The starting design is an 89-residue helical minibinder set against a DUF669 domain-containing protein from Megasphaera.

Target sequence: MELNDVLSFDEAIEIMDEPEYLELAPGEYDFTVRDVAFSTYEGSSKIPSCPMVEARLSVVTDEGETEIIDRFYYCRKMRYKLSSFARTLGLARVGDKITIEWKKLIAKQGRARISLREYNGKKYNQIDRYIVPTDEPAPF

Starting binder sequence: SMEYMMEVAEALKEMTGEEAVEYLESVIEEVGDQEERPQAEALLGMIRAFGNEALLMVLEDVETEEDLKDFLHWLMLQYYGPEYEAAHQ

In silico complex, binder last:
Amino acid sequence: MELNDVLSFDEAIEIMDEPEYLELAPGEYDFTVRDVAFSTYEGSSKIPSCPMVEARLSVVTDEGETEIIDRFYYCRKMRYKLSSFARTLGLARVGDKITIEWKKLIAKQGRARISLREYNGKKYNQIDRYIVPTDEPAPF
Amino acid sequence: SMEYMMEVAEALKEMTGEEAVEYLESVIEEVGDQEERPQAEALLGMIRAFGNEALLMVLEDVETEEDLKDFLHWLMLQYYGPEYEAAHQ
Repeated sequence: MELNDVLSFDEAIEIMDEPEYLELAPGEYDFTVRDVAFSTYEGSSKIPSCPMVEARLSVVTDEGETEIIDRFYYCRKMRYKLSSFARTLGLARVGDKITIEWKKLIAKQGRARISLREYNGKKYNQIDRYIVPTDEPAPF
Repeated sequence: SMEYMMEVAEALKEMTGEEAVEYLESVIEEVGDQEERPQAEALLGMIRAFGNEALLMVLEDVETEEDLKDFLHWLMLQYYGPEYEAAHQ
């Protein structure tokens, strides 16, 4: 209704926080890689310093667009995440060995389960797992 | 405390994936709103996302409380992302 969109100068205005992102209902979403940034995780006594990539992922719904930042550590202990990301983007299949060309991933599409996560009272969208062509939920 | 989480980590080394999920759910219930809750949730999240074998591979190298603290910090960065990073920079 157009009259409901109009305010007057004498109308009290609720003071609100700025909307910075669209909250997504838990579920599976297609995403697009928008950007990647290279960095180094400095490591510790038992976790060696390793390369890290920060990926900015776009999710578009009928309610709008939002972005999710996910991190990928080039560390043997975390290689399963690199594998699942490559698989959802169609870069590789189980059994392959590939080198991910991160800059070439911009605009590629994948699929992920996303949920609303909470830390220190703040809620935000985050990747639970990437969905791959033969992906099945863990039985436990 | 790191002592408590060290006991949790040691117990997980001896568990199957099903046992680990049930155990971590009980840890989360036991600790309630204590500081260990987000750490236990992140461990559970890792198992659910990547399987128990991925967790066990990391835990093989965790021998001291300092090792565990470093691992948990890294896991929290991965599980909670920028929101955790902003709080702990």

The binder's fifth helix reaches target Tyr41, Ile47, Arg117 and Tyr119. Its third and fourth helices meet target Lys77, Tyr80 and Lys81, while its sixth forms salt bridges with target Arg71 and Lys122. All structures here are computed predictions, and the outcomes come from assessing their interfaces, not from measurement.

## Candidate 1

Problem: What does P38Y do in the binder's third helix?

Solution: Predicted binding is improved, and this becomes the running best. Proline only grazes target Tyr119. Tyrosine rests against that ring and hydrogen-bonds to target Glu118 and the Asn120 backbone, so its reach and polar tip probably both help.

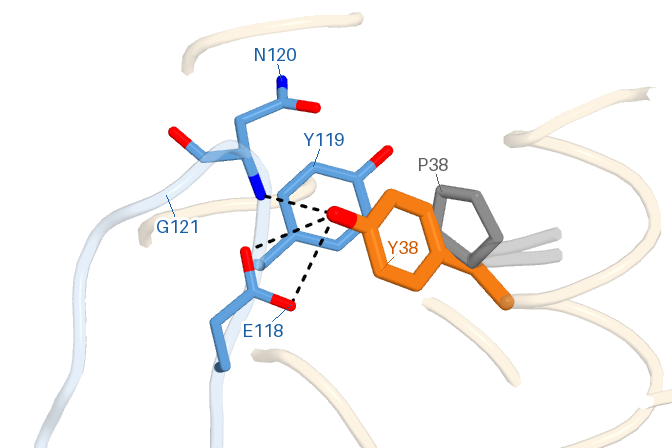
P38Y is shown near target Glu118, Tyr119 and Asn120, with the old side chain gray, the new one orange and target residues blue. Only one of the repeated predictions is pictured each time, with dashes for its possible hydrogen bonds; the description keeps to bonds found in a majority of the models.

## Candidate 2

Problem: How does V58F fare in the fourth helix?

Solution: The modelled interface deteriorates. Phenylalanine keeps valine's contact with target Lys77 and adds Ile47 and Met78, but binder His73 loses its hydrogen bond to target Tyr41 and binder Trp74 changes partners. The two bulky rings at 58 and 74 may crowd each other.

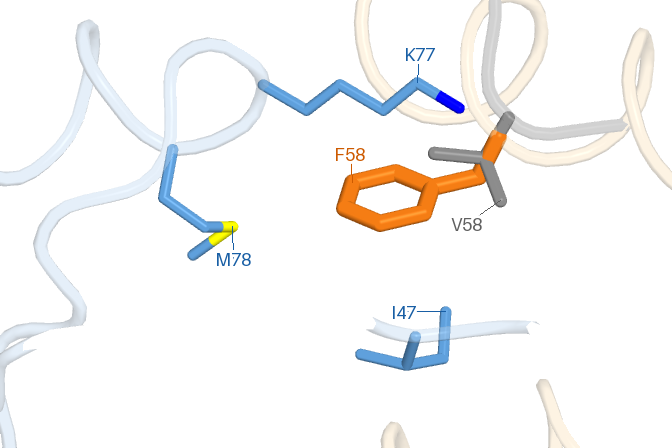
V58F is shown beside target Ile47, Lys77 and Met78, with the old binder laid onto the new pose.

## Candidate 3

Problem: What follows when M57E puts a charge on the fourth helix?

Solution: Predicted binding is essentially unchanged, so methionine stays. It only brushes target Arg79 and Tyr80, whereas glutamate forms a salt bridge with the first and a hydrogen bond with the second. Losses elsewhere, including binder His73's bond to target Tyr41, may offset this.

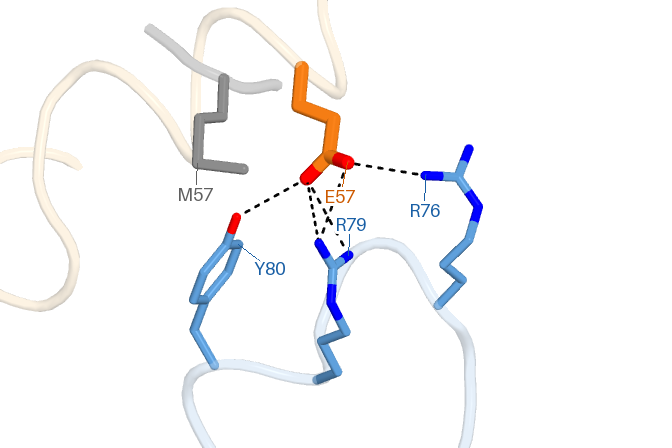
M57E appears with target Arg76, Arg79 and Tyr80.

## Candidate 4

Problem: What is the effect of F50N in the third helix?

Solution: Predicted binding is reduced. Phenylalanine lies against target Tyr80 and Lys81. Asparagine still meets the tyrosine but trades the lysine packing for a hydrogen bond to its backbone, apparently a poor substitute for a broad nonpolar face.

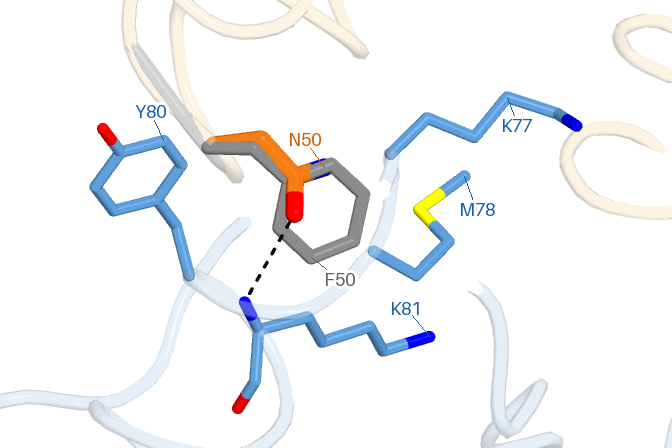
F50N is drawn near target Tyr80 and Lys81, with the old binder superimposed on the new pose.

## Candidate 5

Problem: What comes of Y80V+A87I, in the fifth and sixth helices?

Solution: The modelled interface deteriorates. Valine keeps contact with target Tyr119 but loses the tyrosine's packing on target Arg117 and its backbone hydrogen bond to Tyr124. Isoleucine fits closer to target Tyr119 and Asn120 than alanine does. The missing ring is a plausible cause, though neither change is tested alone.

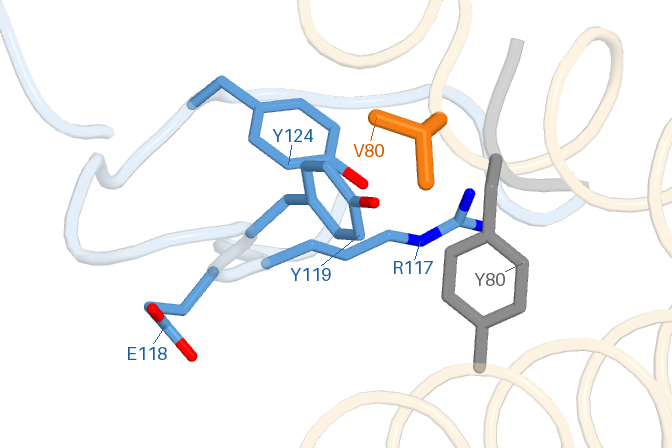
Y80V is shown among target Arg117, Tyr119 and Tyr124.

## Candidate 6

Problem: Does removing a fifth-helix charge with D70N matter?

Solution: Predicted binding stays about the same, and aspartate is retained. Both side chains lie against target Ile47, a contact that seems indifferent to charge.

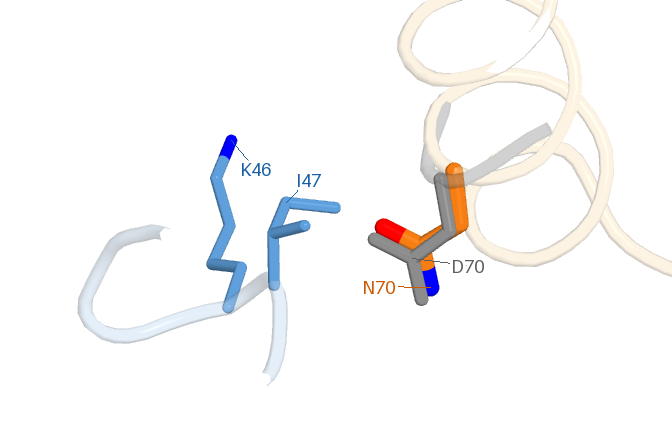
D70N appears beside target Lys46 and Ile47.

## Candidate 7

Problem: How does the fifth helix take Y79V?

Solution: Predicted binding is reduced. Tyrosine leans on target Arg117 and makes a backbone hydrogen bond to it, while valine hardly reaches it. Binder Tyr80 also loses that arginine, and binder Glu85 its salt bridge to target Arg71, suggesting that the ring steadies its neighbours.

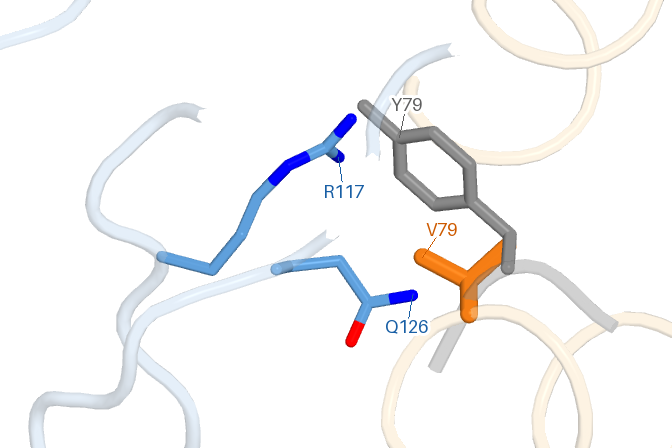
Y79V is drawn with target Arg117 and Gln126.

## Candidate 8

Problem: What does H88F do near the binder's end?

Solution: The modelled interface holds roughly steady, and histidine stays. It skims target Tyr119 and phenylalanine skims target Tyr41, so neither appears to contribute much.

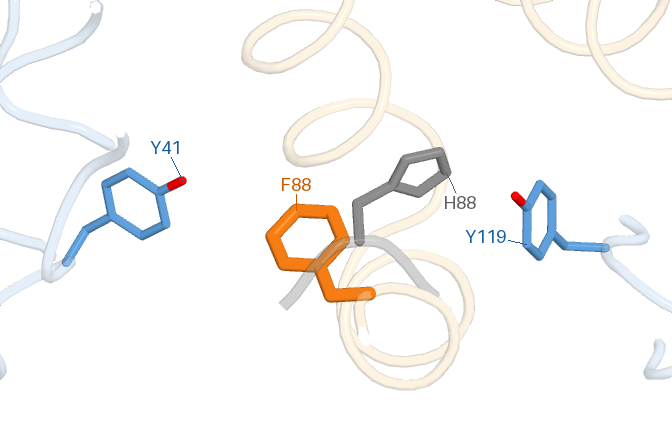
H88F is shown with target Tyr41 and Tyr119.

## Candidate 9

Problem: What happens with V58F+W74F, across the fourth and fifth helices?

Solution: The modelled interface improves, and both changes enter the running best. Binder Phe58 again reaches target Ile47, Lys77 and Met78. Binder Phe74 keeps tryptophan's contacts with target Tyr41, Ile47 and Tyr73, exchanging Cys50 and Cys75 for Met78. Since V58F alone is unfavorable, the smaller ring at 74 may make room for the larger residue at 58.

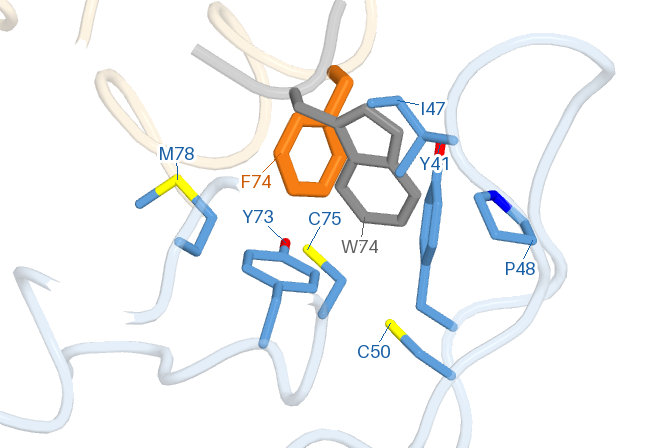
W74F appears among target Tyr41, Ile47, Tyr73 and Met78.

## Candidate 10

Problem: How does A49D+Y84F, in the third and sixth helices, compare?

Solution: Predicted binding is sharply reduced. Alanine sits at the edge of target Asp128 and Arg129, whereas aspartate presses its negative charge against Asp128. Either ring at binder position 84 contacts target Tyr119. Repulsion is thus the likelier cause, although the pairing leaves that unproven.

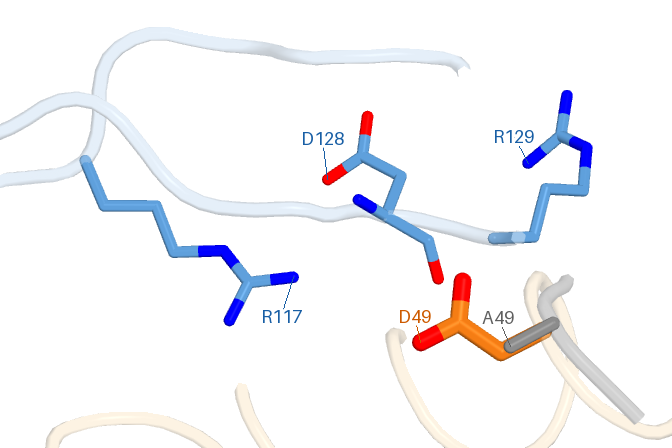
A49D is drawn near target Arg117, Asp128 and Arg129.

## Candidate 11

Problem: What does Y79K bring to the fifth helix?

Solution: The modelled interface deteriorates. Lysine hydrogen-bonds to target Gln126 but puts a positive charge beside Arg117, where tyrosine had rested. Binder Tyr38 and Tyr80 also each lose a hydrogen bond. Together with Y79V, this suggests that the ring matters, with repulsion a possible extra cost.

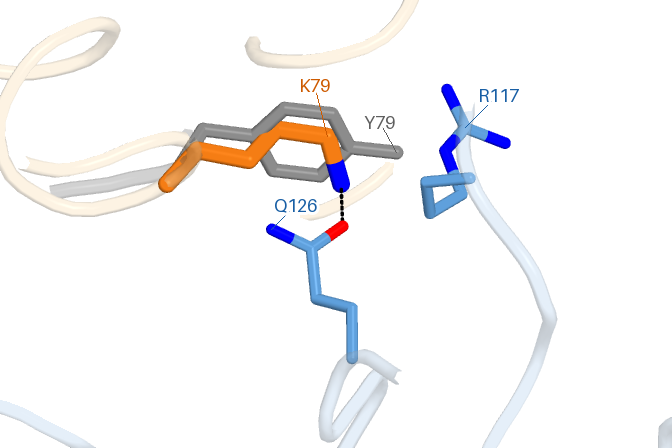
Y79K is shown beside target Arg117 and Gln126.

## Candidate 12

Problem: Does D70T make a difference in the fifth helix?

Solution: Predicted binding is effectively unchanged, and aspartate remains. In the running best it hydrogen-bonds to target Ser45 and touches Lys46, while threonine only grazes that loop. These contacts seem dispensable.

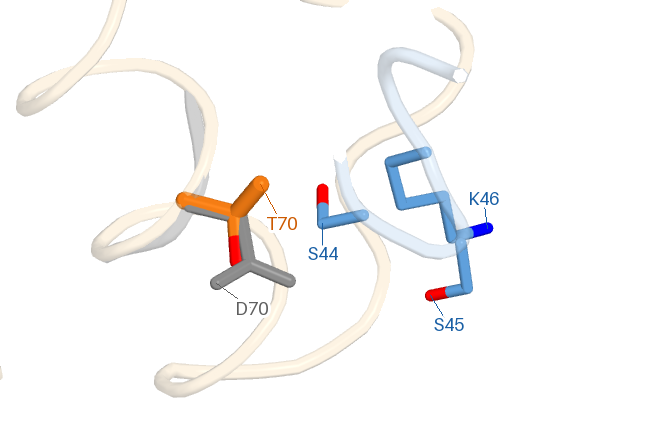
D70T appears with target Ser44, Ser45 and Lys46.

## Candidate 13

Problem: What results when Y38E+Y80V replaces two binder tyrosines?

Solution: Predicted binding is reduced. Glutamate still touches target Tyr119 but lacks the hydrogen bonds to Glu118 and Asn120. Valine gives up target Arg117, and its backbone bonds to target Gln126 instead of Tyr124. Either lost ring could be responsible.

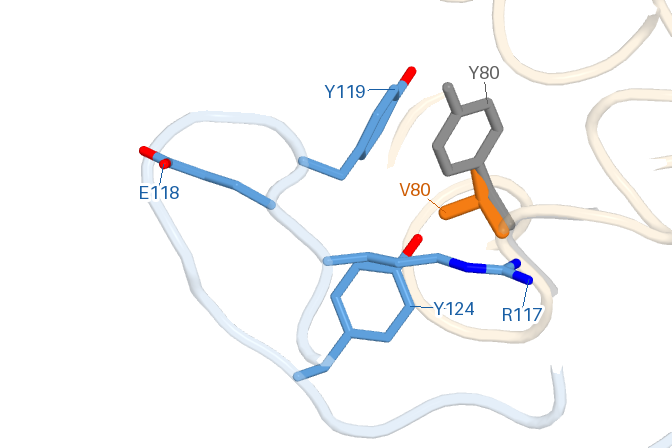
Y80V is drawn against target Arg117, Tyr119 and Tyr124.

## Candidate 14

Problem: How does M57E fare now that the binder carries Phe58 and Phe74?

Solution: The modelled interface improves, giving a new running best. Glutamate keeps methionine's backbone hydrogen bond to target Lys77 and replaces its packing on target Arg79 and Tyr80 with a salt bridge and a hydrogen bond. Unlike in candidate 3, no contacts disappear elsewhere, which may explain the difference.

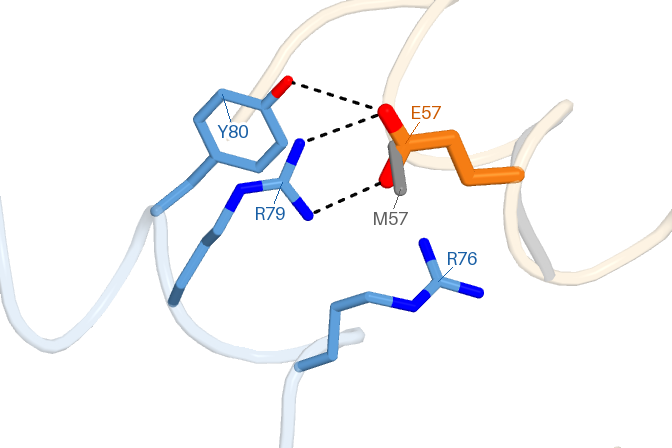
M57E is shown near target Arg76, Arg79 and Tyr80.

## Candidate 15

Problem: What about F58I+G81N, in the fourth helix and the loop after the fifth?

Solution: Predicted binding is reduced. Isoleucine retains target Lys77 but loses Met78, and binder Glu57 loses its backbone bond to that lysine. Where glycine made little contact, asparagine adds hydrogen bonds with target Ile69, Arg71 and Gln126. Lost packing or lost glycine flexibility may outweigh them.

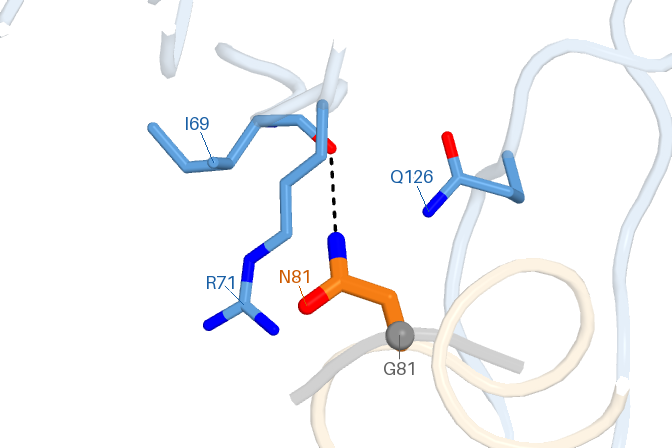
G81N appears with target Ile69, Arg71 and Gln126.

## Candidate 16

Problem: What does D70E+F74D do in the fifth helix?

Solution: The modelled interface deteriorates greatly. Glutamate touches target Ser45 without the former hydrogen bond. Binder Asp74 hydrogen-bonds to target Tyr41, Ser44 and the Ile47 backbone, but abandons Tyr73 and Met78. Since position 70 tolerates other changes, placing a charge in this largely nonpolar patch is the likelier cause.

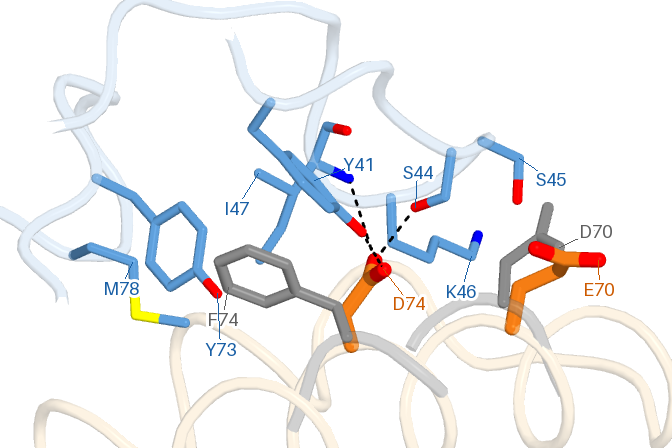
F74D and D70E are drawn with target Tyr41, Ser44, Ser45, Ile47, Tyr73 and Met78.

## The resulting design

The overall best is candidate 14, carrying P38Y+M57E+V58F+W74F. Its predicted binding is greatly improved over the start, and its interface is modelled with confidence.

Final binder sequence: SMEYMMEVAEALKEMTGEEAVEYLESVIEEVGDQEERYQAEALLGMIRAFGNEALLEFLEDVETEEDLKDFLHFLMLQYYGPEYEAAHQ

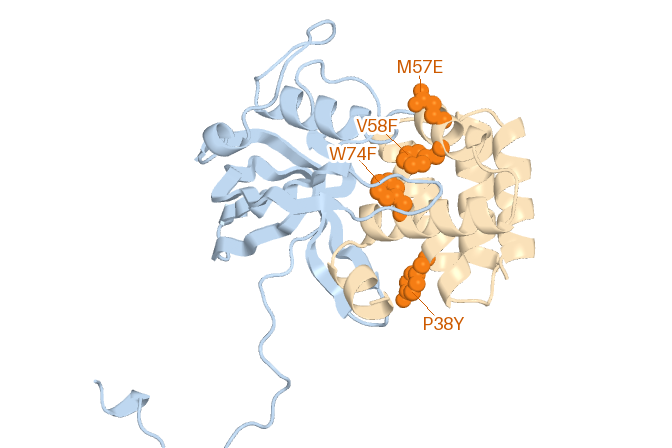
The whole final complex shows the target in pale blue and the binder in pale orange, with side chains that differ from the start as orange spheres.

## What this target wants

The predictions favor aromatic side chains at the main contacts. Binder Phe58 and Phe74 together cover the patch around target Met78, and binder Phe50 lies against target Tyr80 and Lys81. Binder tyrosines at 38, 79 and 80 engage the target stretch from Arg117 to Asn120. Glutamate at binder position 57 complements target Arg79, with a predicted gain once Phe58 and Phe74 are present. Binder positions 70 and 88 appear more forgiving.

The models argue against like charges beside target Arg117 or Asp128, a charge at binder position 74, pairing binder Phe58 with Trp74, and trading aromatic packing for extra hydrogen bonds.